# Mutating a minibinder against a bacterial ADP-ribosylating transferase

The target is a bacterial ADP-ribosylating transferase: MSVLDTGPFFHGTKADLRIGDLLTAGFRSNYRDDVVMNHIYFTALPKGAGLAAEMAKGDGRPRVYIVEPTGEFENDPNVTDKKFPGNPTRSYRSTSPLKIVGELDRWEPYDPEFIQQLRARVETGMGEIIN

The starting minibinder is: QDAIAAAKPYLNKLQLRNYKQGIKTFQKTKSSKDAYNALRVIVTIQDDAIKKHGLDTKKVKNILLKAIQ

Computed backbone of the complex, before any changes:
Amino acid sequence: MSVLDTGPFFHGTKADLRIGDLLTAGFRSNYRDDVVMNHIYFTALPKGAGLAAEMAKGDGRPRVYIVEPTGEFENDPNVTDKKFPGNPTRSYRSTSPLKIVGELDRWEPYDPEFIQQLRARVETGMGEIIN
Amino acid sequence: QDAIAAAKPYLNKLQLRNYKQGIKTFQKTKSSKDAYNALRVIVTIQDDAIKKHGLDTKKVKNILLKAIQ
Repeated sequence: MSVLDTGPFFHGTKADLRIGDLLTAGFRSNYRDDVVMNHIYFTALPKGAGLAAEMAKGDGRPRVYIVEPTGEFENDPNVTDKKFPGNPTRSYRSTSPLKIVGELDRWEPYDPEFIQQLRARVETGMGEIIN
Repeated sequence: QDAIAAAKPYLNKLQLRNYKQGIKTFQKTKSSKDAYNALRVIVTIQDDAIKKHGLDTKKVKNILLKAIQ
């Protein structure tokens, strides 16, 4: 599967990061049957990173960082490949850290009503609760 | 359904397939992660249609909001 983009790449978060910081994936114990290698996620689309920043957990404001992968990366299988061919969100993941190389002052947001509906659906499972 | 019909004239074959799959996944999944990822696909495709083809933002937004409730 070929990677479509060579950069620039973006990562949306509410974390307060500095230029030069390495953004690392999480890690699970190897002593469990469900051991999982976690990934760090990024996109070639600033608007997509902005959505991720809005949806990120935490009390901070949304932020979009310009990032460089420090190792091999691949298409994000949750939003590309067999499930959504052609990588429509231009989304990627890596097990290697991302280096923070900048921050966008602003980006084009999705409409707030979309974000609010998405937040309600994701956080509470609203459709499953409404009878 | 209504969202698919409204967007269909503005989408190529691959976008339409992904749009349909995104809506289906969002409506059927119990996973918050899967719902979020499905909606990312939907809104990215919709945004492309708006920017490249002049799709009526307000009409499509209202139809999509109804479909994802």

All structures and binding effects described here are computed predictions, and none has been measured.

1. The starting design serves as the first template and receives p.Gln46Ala/p.Asp47Ala. Binder Gln46 has no stable target contact, while its helix 3 neighbour Asp47 forms a salt bridge with target Lys47. Predicted affinity is essentially unchanged, and the template stays. Ala47 still touches the lysine, which suggests that the charge pair contributes little in this setting.

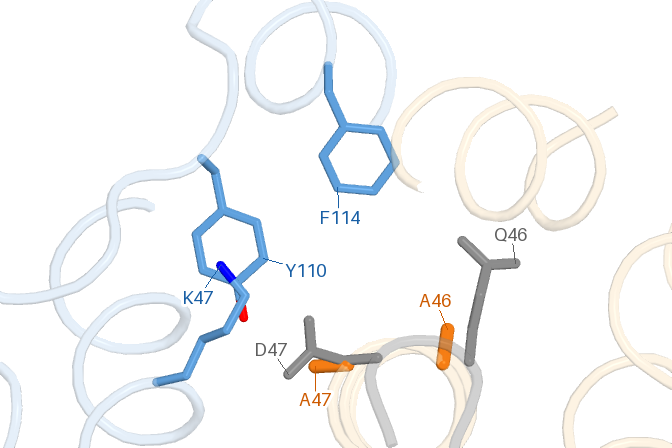
Binder p.Gln46Ala/p.Asp47Ala, with old side chains in gray, new ones in orange, and target Lys47, Tyr110 and Phe114 in blue. In every panel, a dashed line is a polar contact in that particular model; the text goes by what most predictions agree on, which may be fewer bonds.

2. The mutations p.Gln21Val/p.Phe26Glu alter helix 2, where Gln21 rests against target Phe84 and Phe26 meets target Arg121 through packing and a backbone hydrogen bond. Predicted affinity falls sharply, so neither is kept. The variant cannot be placed reliably on the target. Losing the aromatic surface against the arginine is a possible cause, but the two mutations cannot be judged separately.

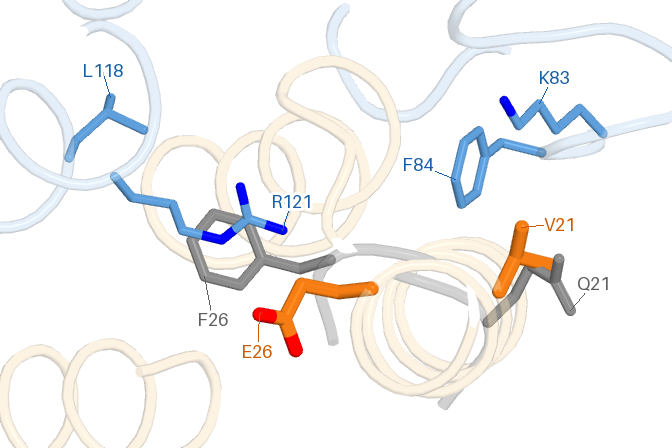
Binder p.Gln21Val/p.Phe26Glu laid onto the template's pose, with target Lys83, Phe84, Leu118 and Arg121.

3. In p.Arg17Tyr/p.Asn18Tyr, aromatic rings replace two polar side chains of helix 2. Arg17 hydrogen-bonds to the backbone of target Lys83 and touches Pro85; Asn18 bonds to the backbone of target Pro85 and touches Phe84. The predicted effect is strongly negative, and the pair is dropped. No dependable binding geometry emerges. Bulky tyrosines may be unable to reproduce the hydrogen bonds to this target loop.

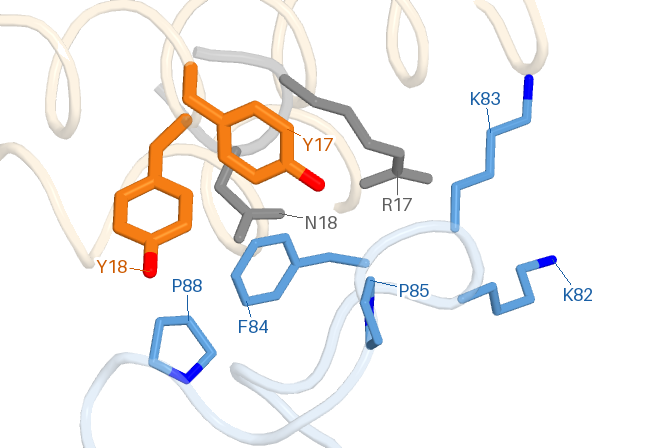
Binder p.Arg17Tyr/p.Asn18Tyr beside target Lys82, Lys83, Phe84, Pro85 and Pro88.

4. The single mutation p.Leu65Asp replaces a helix 4 leucine that lies against target Phe114 and Gln117. Predicted affinity rises, and this variant becomes the template. Asp65 only grazes target Gln117. The contacts do not explain the gain, since giving up hydrophobic packing would ordinarily carry a cost.

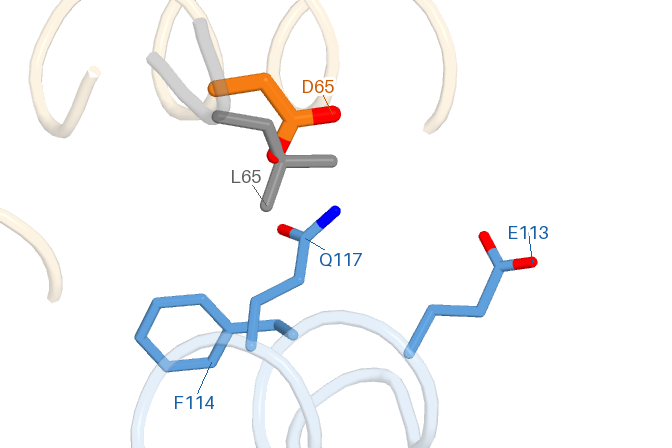
Binder p.Leu65Asp with target Glu113, Phe114 and Gln117.

5. Next comes p.Gly22Trp/p.Lys33Asn. Gly22 in helix 2 brushes target Phe84, and Lys33 in helix 3 just reaches target Asn78. The pair is predicted to weaken binding and is set aside. Trp22 meets target Val79 and Thr80, while Asn33 has no lasting partner. Binder Leu14 and Arg17 lose their packing against target Pro85, and binder Val41 loses target Phe84, so the large indole may push this loop away.

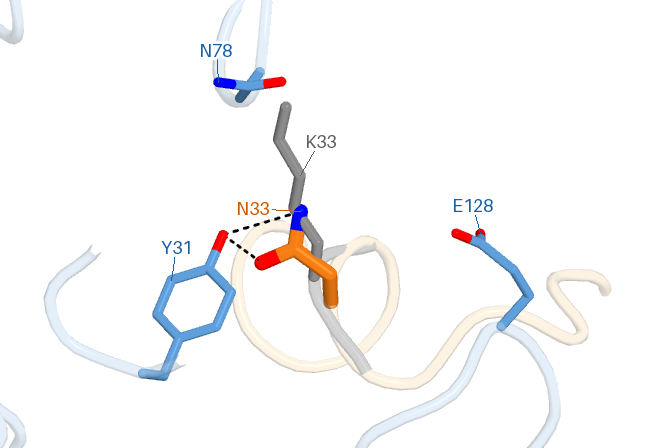
Binder p.Lys33Asn with target Tyr31, Asn78 and Glu128.

6. With p.Arg17Glu/p.Phe26Asp, helix 2 gains two acidic residues. In the template, Arg17 bonds to the backbone of target Lys83 and touches Pro85, and Phe26 leans on target Arg121. Predicted affinity falls steeply, leaving the template in place. The modelled complex is too uncertain to show new contacts. Glutamate cannot donate arginine's hydrogen bond, and aspartate lacks phenylalanine's broad face, so either could contribute.

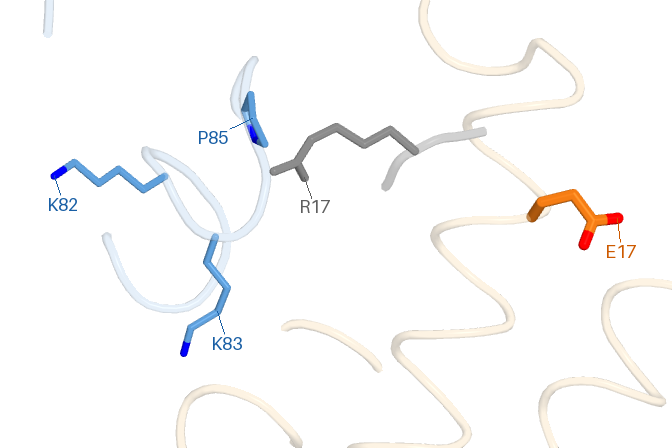
Binder p.Arg17Glu laid onto the template's pose, with target Lys82, Lys83 and Pro85.

7. The variant p.Leu64His/p.Ile68Val changes helix 4, where Leu64 contacts target Phe114 and the backbone of Ile68 hydrogen-bonds to target Arg121. It is predicted to weaken binding greatly and is not carried forward. Its position on the target is unresolved. Both mutations reduce the hydrophobic surface of the helix, which might disturb either the interface or the binder's own fold.

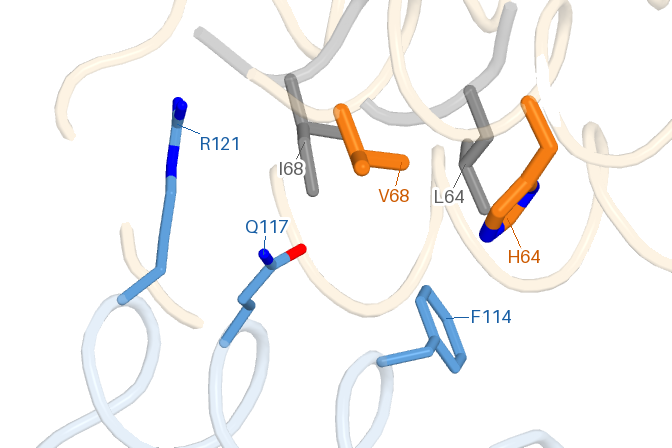
Binder p.Leu64His/p.Ile68Val with target Phe114, Gln117 and Arg121.

8. In p.Ser31Tyr/p.Val41Ile, both side chains grow. Binder loop residue Ser31 has no regular target partner, whereas Val41 in helix 3 nestles among target Val79, Phe84 and Pro88. The predicted effect is large and negative, so the template stands. Tyr31 reaches target Met126 and Gly127, Ile41 trades target Val79 for Thr89, and binder Leu39 loses target Leu118. Added bulk at either site may shift how helix 3 sits.

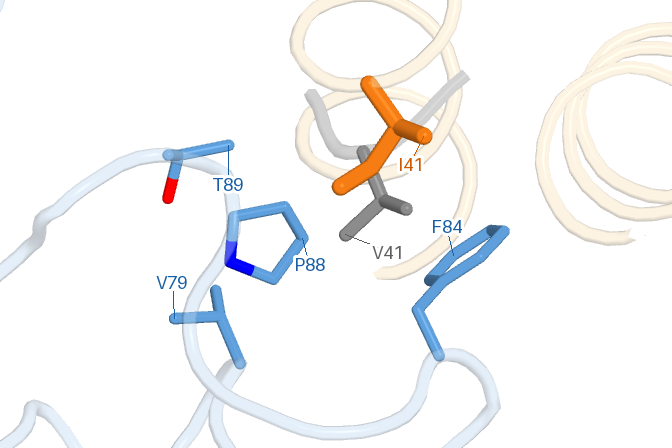
Binder p.Val41Ile among target Val79, Phe84, Pro88 and Thr89.

9. The mutations p.Lys61Asn/p.Asp65Leu both lie in helix 4. Lys61 touches target Asp111 and forms a salt bridge with Glu113, while Asp65 skims target Gln117. Predicted affinity rises sharply, making this the new template. Asn61 lies against target Phe114, and Leu65 contacts target Phe114, Gln117 and Arg121, with a backbone hydrogen bond to the last. Binder Arg40 gains a salt bridge with target Asp76, though binder Ser32 and Tyr36 lose some packing. Because Leu65 is restored, Asn61 alone separates this variant from the start and accounts for its advantage over that design, perhaps by letting helix 4 settle against the target helix.

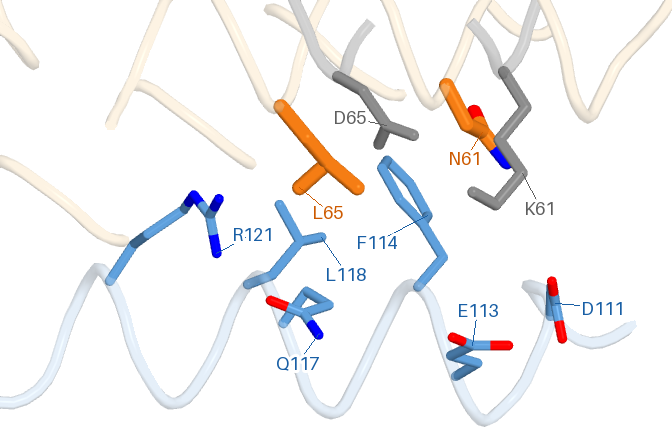
Binder p.Lys61Asn/p.Asp65Leu with target Asp111, Glu113, Phe114, Gln117, Leu118 and Arg121.

10. Helix 3 receives p.Ala35Lys/p.Val43Leu. Ala35 makes no persistent target contact; Val43 touches target Tyr110 and Phe114, and its backbone bonds to the tyrosine. The pair is predicted to strengthen binding, and both mutations enter the template. Lys35 reaches target Val122, while Leu43 adds target Leu51 to the aromatic contacts. Like-charge approaches of binder Asp47 to target Glu108 and binder Lys51 to target Lys47 disappear, as does a salt bridge from binder Lys51 to Glu108. Fuller hydrophobic packing is a plausible reason, though neither mutation can be credited alone.

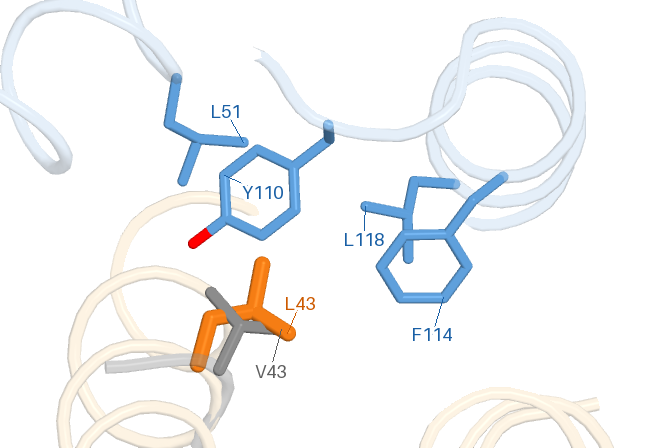
Binder p.Val43Leu with target Leu51, Tyr110, Phe114 and Leu118.

11. The variant p.Leu43Gly/p.Leu65Pro replaces two leucines, the first facing target Leu51, Tyr110 and Phe114, the second facing target Phe114, Gln117 and Arg121. Predicted affinity falls a long way, and both leucines stay. Gly43 scarcely reaches the aromatic rings, and Pro65 retains only target Gln117. Lost packing probably matters, and both glycine and proline tend to destabilize helices.

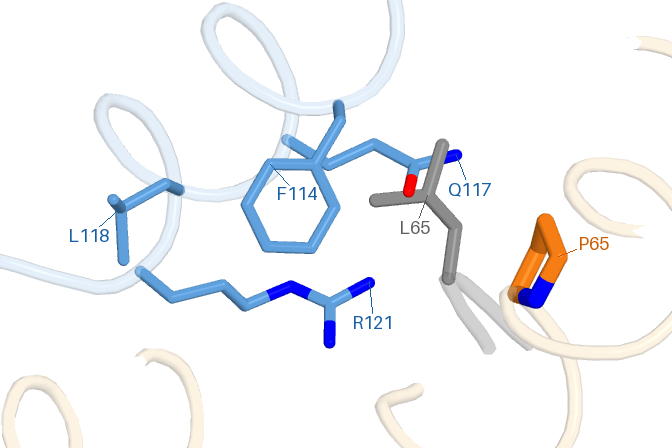
Binder p.Leu65Pro with target Phe114, Gln117, Leu118 and Arg121.

12. On its own, p.Leu65Phe puts a ring where leucine contacts target Phe114, Gln117 and Arg121. The predicted effect is negative, so the template keeps leucine. Phe65 touches target Phe114, Gln117 and Leu118 but loses the packing and backbone hydrogen bond with Arg121, and binder Ile68 also parts from that arginine. The ring may fit this stretch of target helix less well despite being hydrophobic.

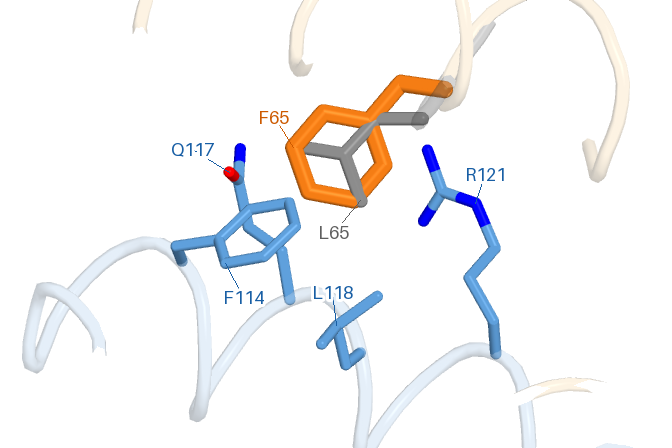
Binder p.Leu65Phe with target Phe114, Gln117, Leu118 and Arg121.

13. The mutations p.Phe26Asp/p.Tyr36Met replace two aromatic residues. Phe26 rests on target Arg121 and Val122; Tyr36 in helix 3 contacts target Leu51, Met55 and Ile129 and hydrogen-bonds to Asn131. Predicted affinity falls, and neither is adopted. Asp26 forms a salt bridge with target Arg121 but loses Val122. Met36 keeps target Leu51 and Met55 and gains Val122, giving up Ile129 and Asn131. The new charge pair apparently cannot make up for what the rings provide.

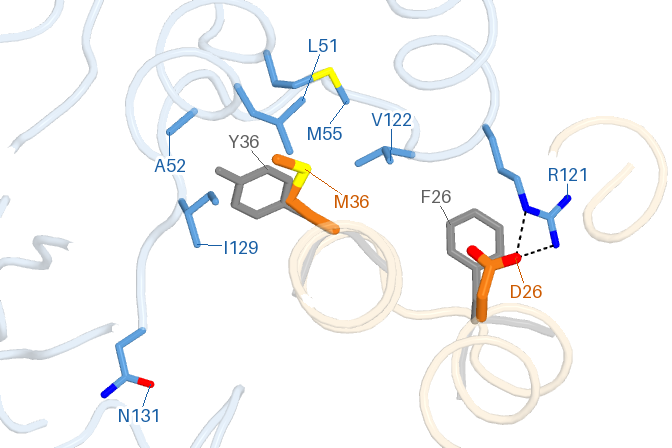
Binder p.Phe26Asp/p.Tyr36Met with target Leu51, Met55, Arg121, Val122, Ile129 and Asn131.

14. In p.Gln21Arg/p.Lys33Asp, the outgoing glutamine lies against target Phe84 and the lysine lightly touches target Asn78. Predicted affinity holds about level, and the template is retained. Arg21 keeps target Phe84, contacts Lys83 and bonds to its backbone, while Asp33 finds no stable partner. Binder Thr25 loses target Lys83, and binder Ser32 loses a hydrogen bond to target Met126, so gains and losses may cancel.

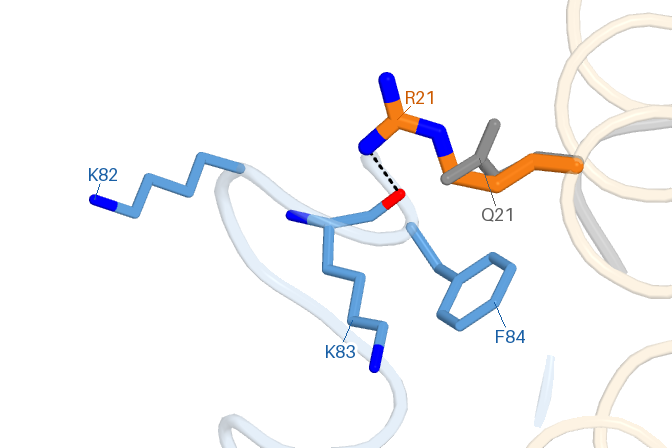
Binder p.Gln21Arg with target Lys82, Lys83 and Phe84.

15. The mutation p.Lys30Glu reverses a charge in a binder loop that skirts target Thr124, Gly125 and Met126. The predicted effect is roughly neutral, and Lys30 stays. Glu30 rests against target Met126 and their backbones hydrogen-bond, but binder Ser32 loses a bond to that same residue. This looks like an exchange of comparable interactions.

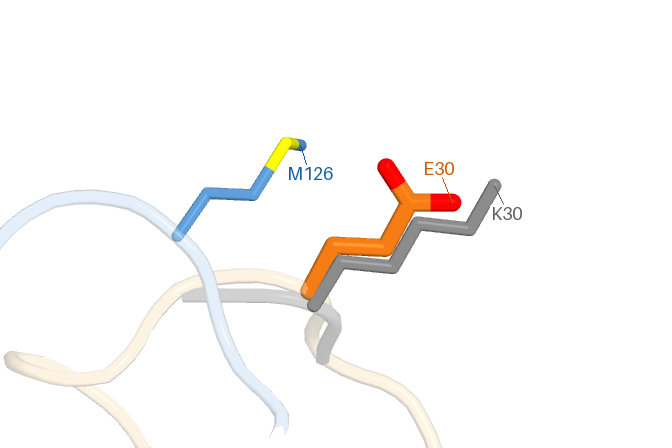
Binder p.Lys30Glu beside target Met126.

16. The variant p.Gln21Arg/p.Lys51Glu changes the glutamine beside target Phe84 and a helix 3 lysine that now has no consistent target contact. Predicted binding hardly moves, so the template remains. Arg21 again touches target Phe84 and bonds to the Lys83 backbone, while binder Thr25 again loses its contact there, possibly offsetting the gain. Glu51 does not engage the target.

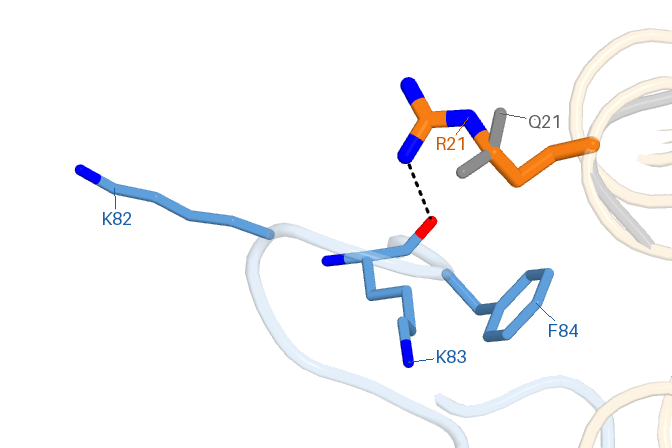
Binder p.Gln21Arg near target Lys82, Lys83 and Phe84.

17. With p.Arg40Val/p.Leu65Tyr, helices 3 and 4 both change. Arg40 forms a salt bridge with target Asp76, bonds to Ser91 and touches Val79; Leu65 contacts target Phe114, Gln117 and Arg121. The pair is predicted to weaken binding severely and is discarded. Val40 reaches only target Thr89, and Tyr65 only target Gln117. Losing the arginine's polar network and fitting another ring at position 65 could both contribute.

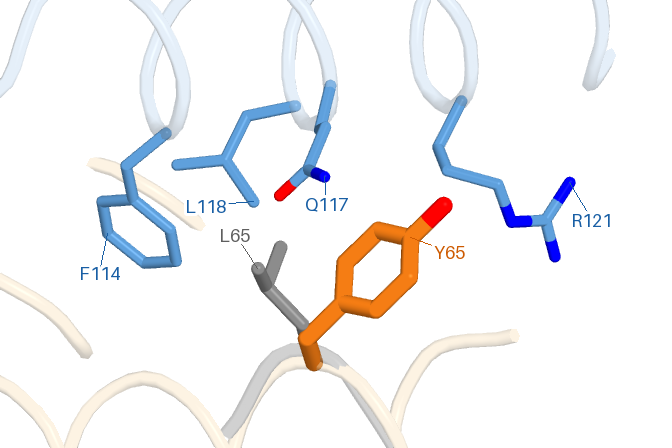
Binder p.Leu65Tyr with target Phe114, Gln117, Leu118 and Arg121.

18. The mutations p.Lys33Asp/p.Asn61His replace a lysine in marginal contact with target Asn78 and an asparagine resting on target Phe114. There is no appreciable change in predicted affinity, and neither is kept. Asp33 has no lasting contact, while His61 touches both target Tyr110 and Phe114. Position 61 seems to have room for another polar, largely uncharged side chain.

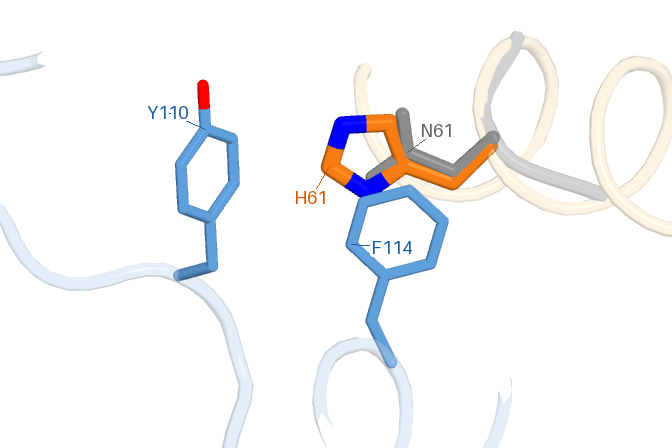
Binder p.Asn61His with target Tyr110 and Phe114.

19. Helix 2 receives p.Tyr19Phe/p.Gly22Ala. Tyr19 makes no sustained target contact, and Gly22 lies just within reach of target Phe84. Predicted affinity stays much the same, as does the choice of template. Phe19 remains unengaged, and Ala22 now rests on target Phe84, while binder Thr25 loses target Lys83 and binder Ser32 loses a bond to target Met126. A methyl group appears to fit here without clear benefit.

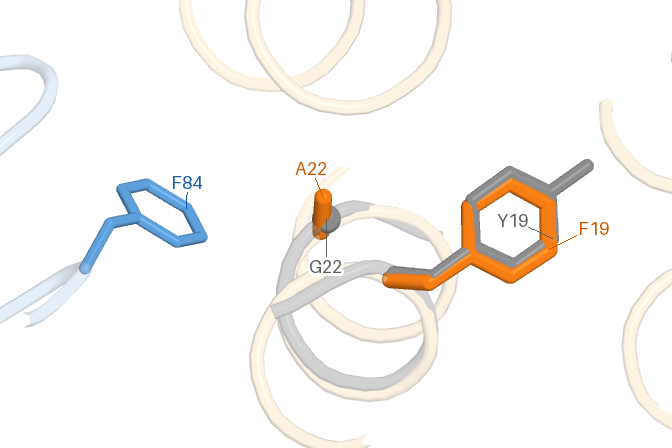
Binder p.Tyr19Phe/p.Gly22Ala with target Phe84.

The best design overall is variant 10, which differs from the start by p.Ala35Lys/p.Val43Leu/p.Lys61Asn. Its predicted affinity is far higher than the starting design's, and its interface is modelled with confidence.

Its sequence is: QDAIAAAKPYLNKLQLRNYKQGIKTFQKTKSSKDKYNALRVILTIQDDAIKKHGLDTKKVNNILLKAIQ

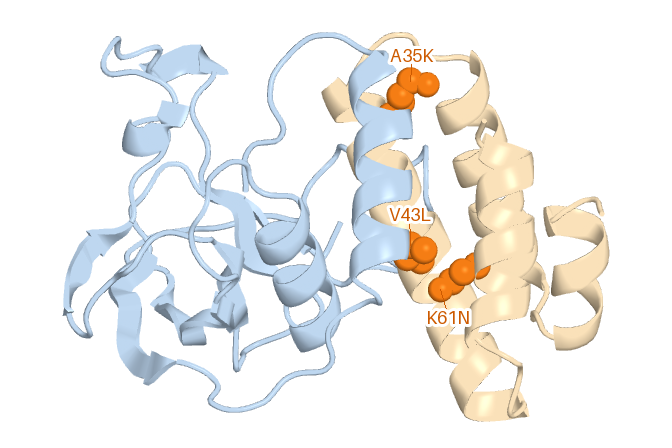
The whole final complex, with the target in pale blue, the binder in pale orange, and the side chains of p.Ala35Lys/p.Val43Leu/p.Lys61Asn as orange spheres.

Against this target, the predictions favor medium-sized hydrophobic side chains around target Phe114. Binder Leu43 spans target Leu51, Tyr110 and Phe114, and enters together with Lys35, which meets target Val122. Binder position 61 does better with asparagine than with lysine, and appears to tolerate histidine. With Asn61 present, leucine is preferred at binder position 65 over phenylalanine, and variants carrying tyrosine or proline there fare much worse. That preference may depend on context, since aspartate outranks leucine in the starting design.

Along the target loop from Asp76 to Thr89, the predictions favor keeping binder Arg40 for its salt bridge and hydrogen bond, Arg17 and Asn18 beside target Pro85, and compact residues at binder positions 22 and 41. They also favor the binder's aromatic Phe26 against target Arg121 and Val122, and its Tyr36 against target Leu51, Met55 and Ile129. Most of this evidence comes from paired mutations, so individual assignments are tentative.

The changes to avoid are those seen in variants with lower predicted affinity: extra bulk against the target's Phe84 loop, acidic residues at binder position 26, helix-breaking residues in place of the interface leucines, and reduced hydrophobicity at binder positions 64 and 68. Charge reversals at binder positions 30, 33 and 51 appear to matter little. Overall, the predictions favor side chains that fit closely, and an added salt bridge or hydrogen bond does not by itself ensure a better design.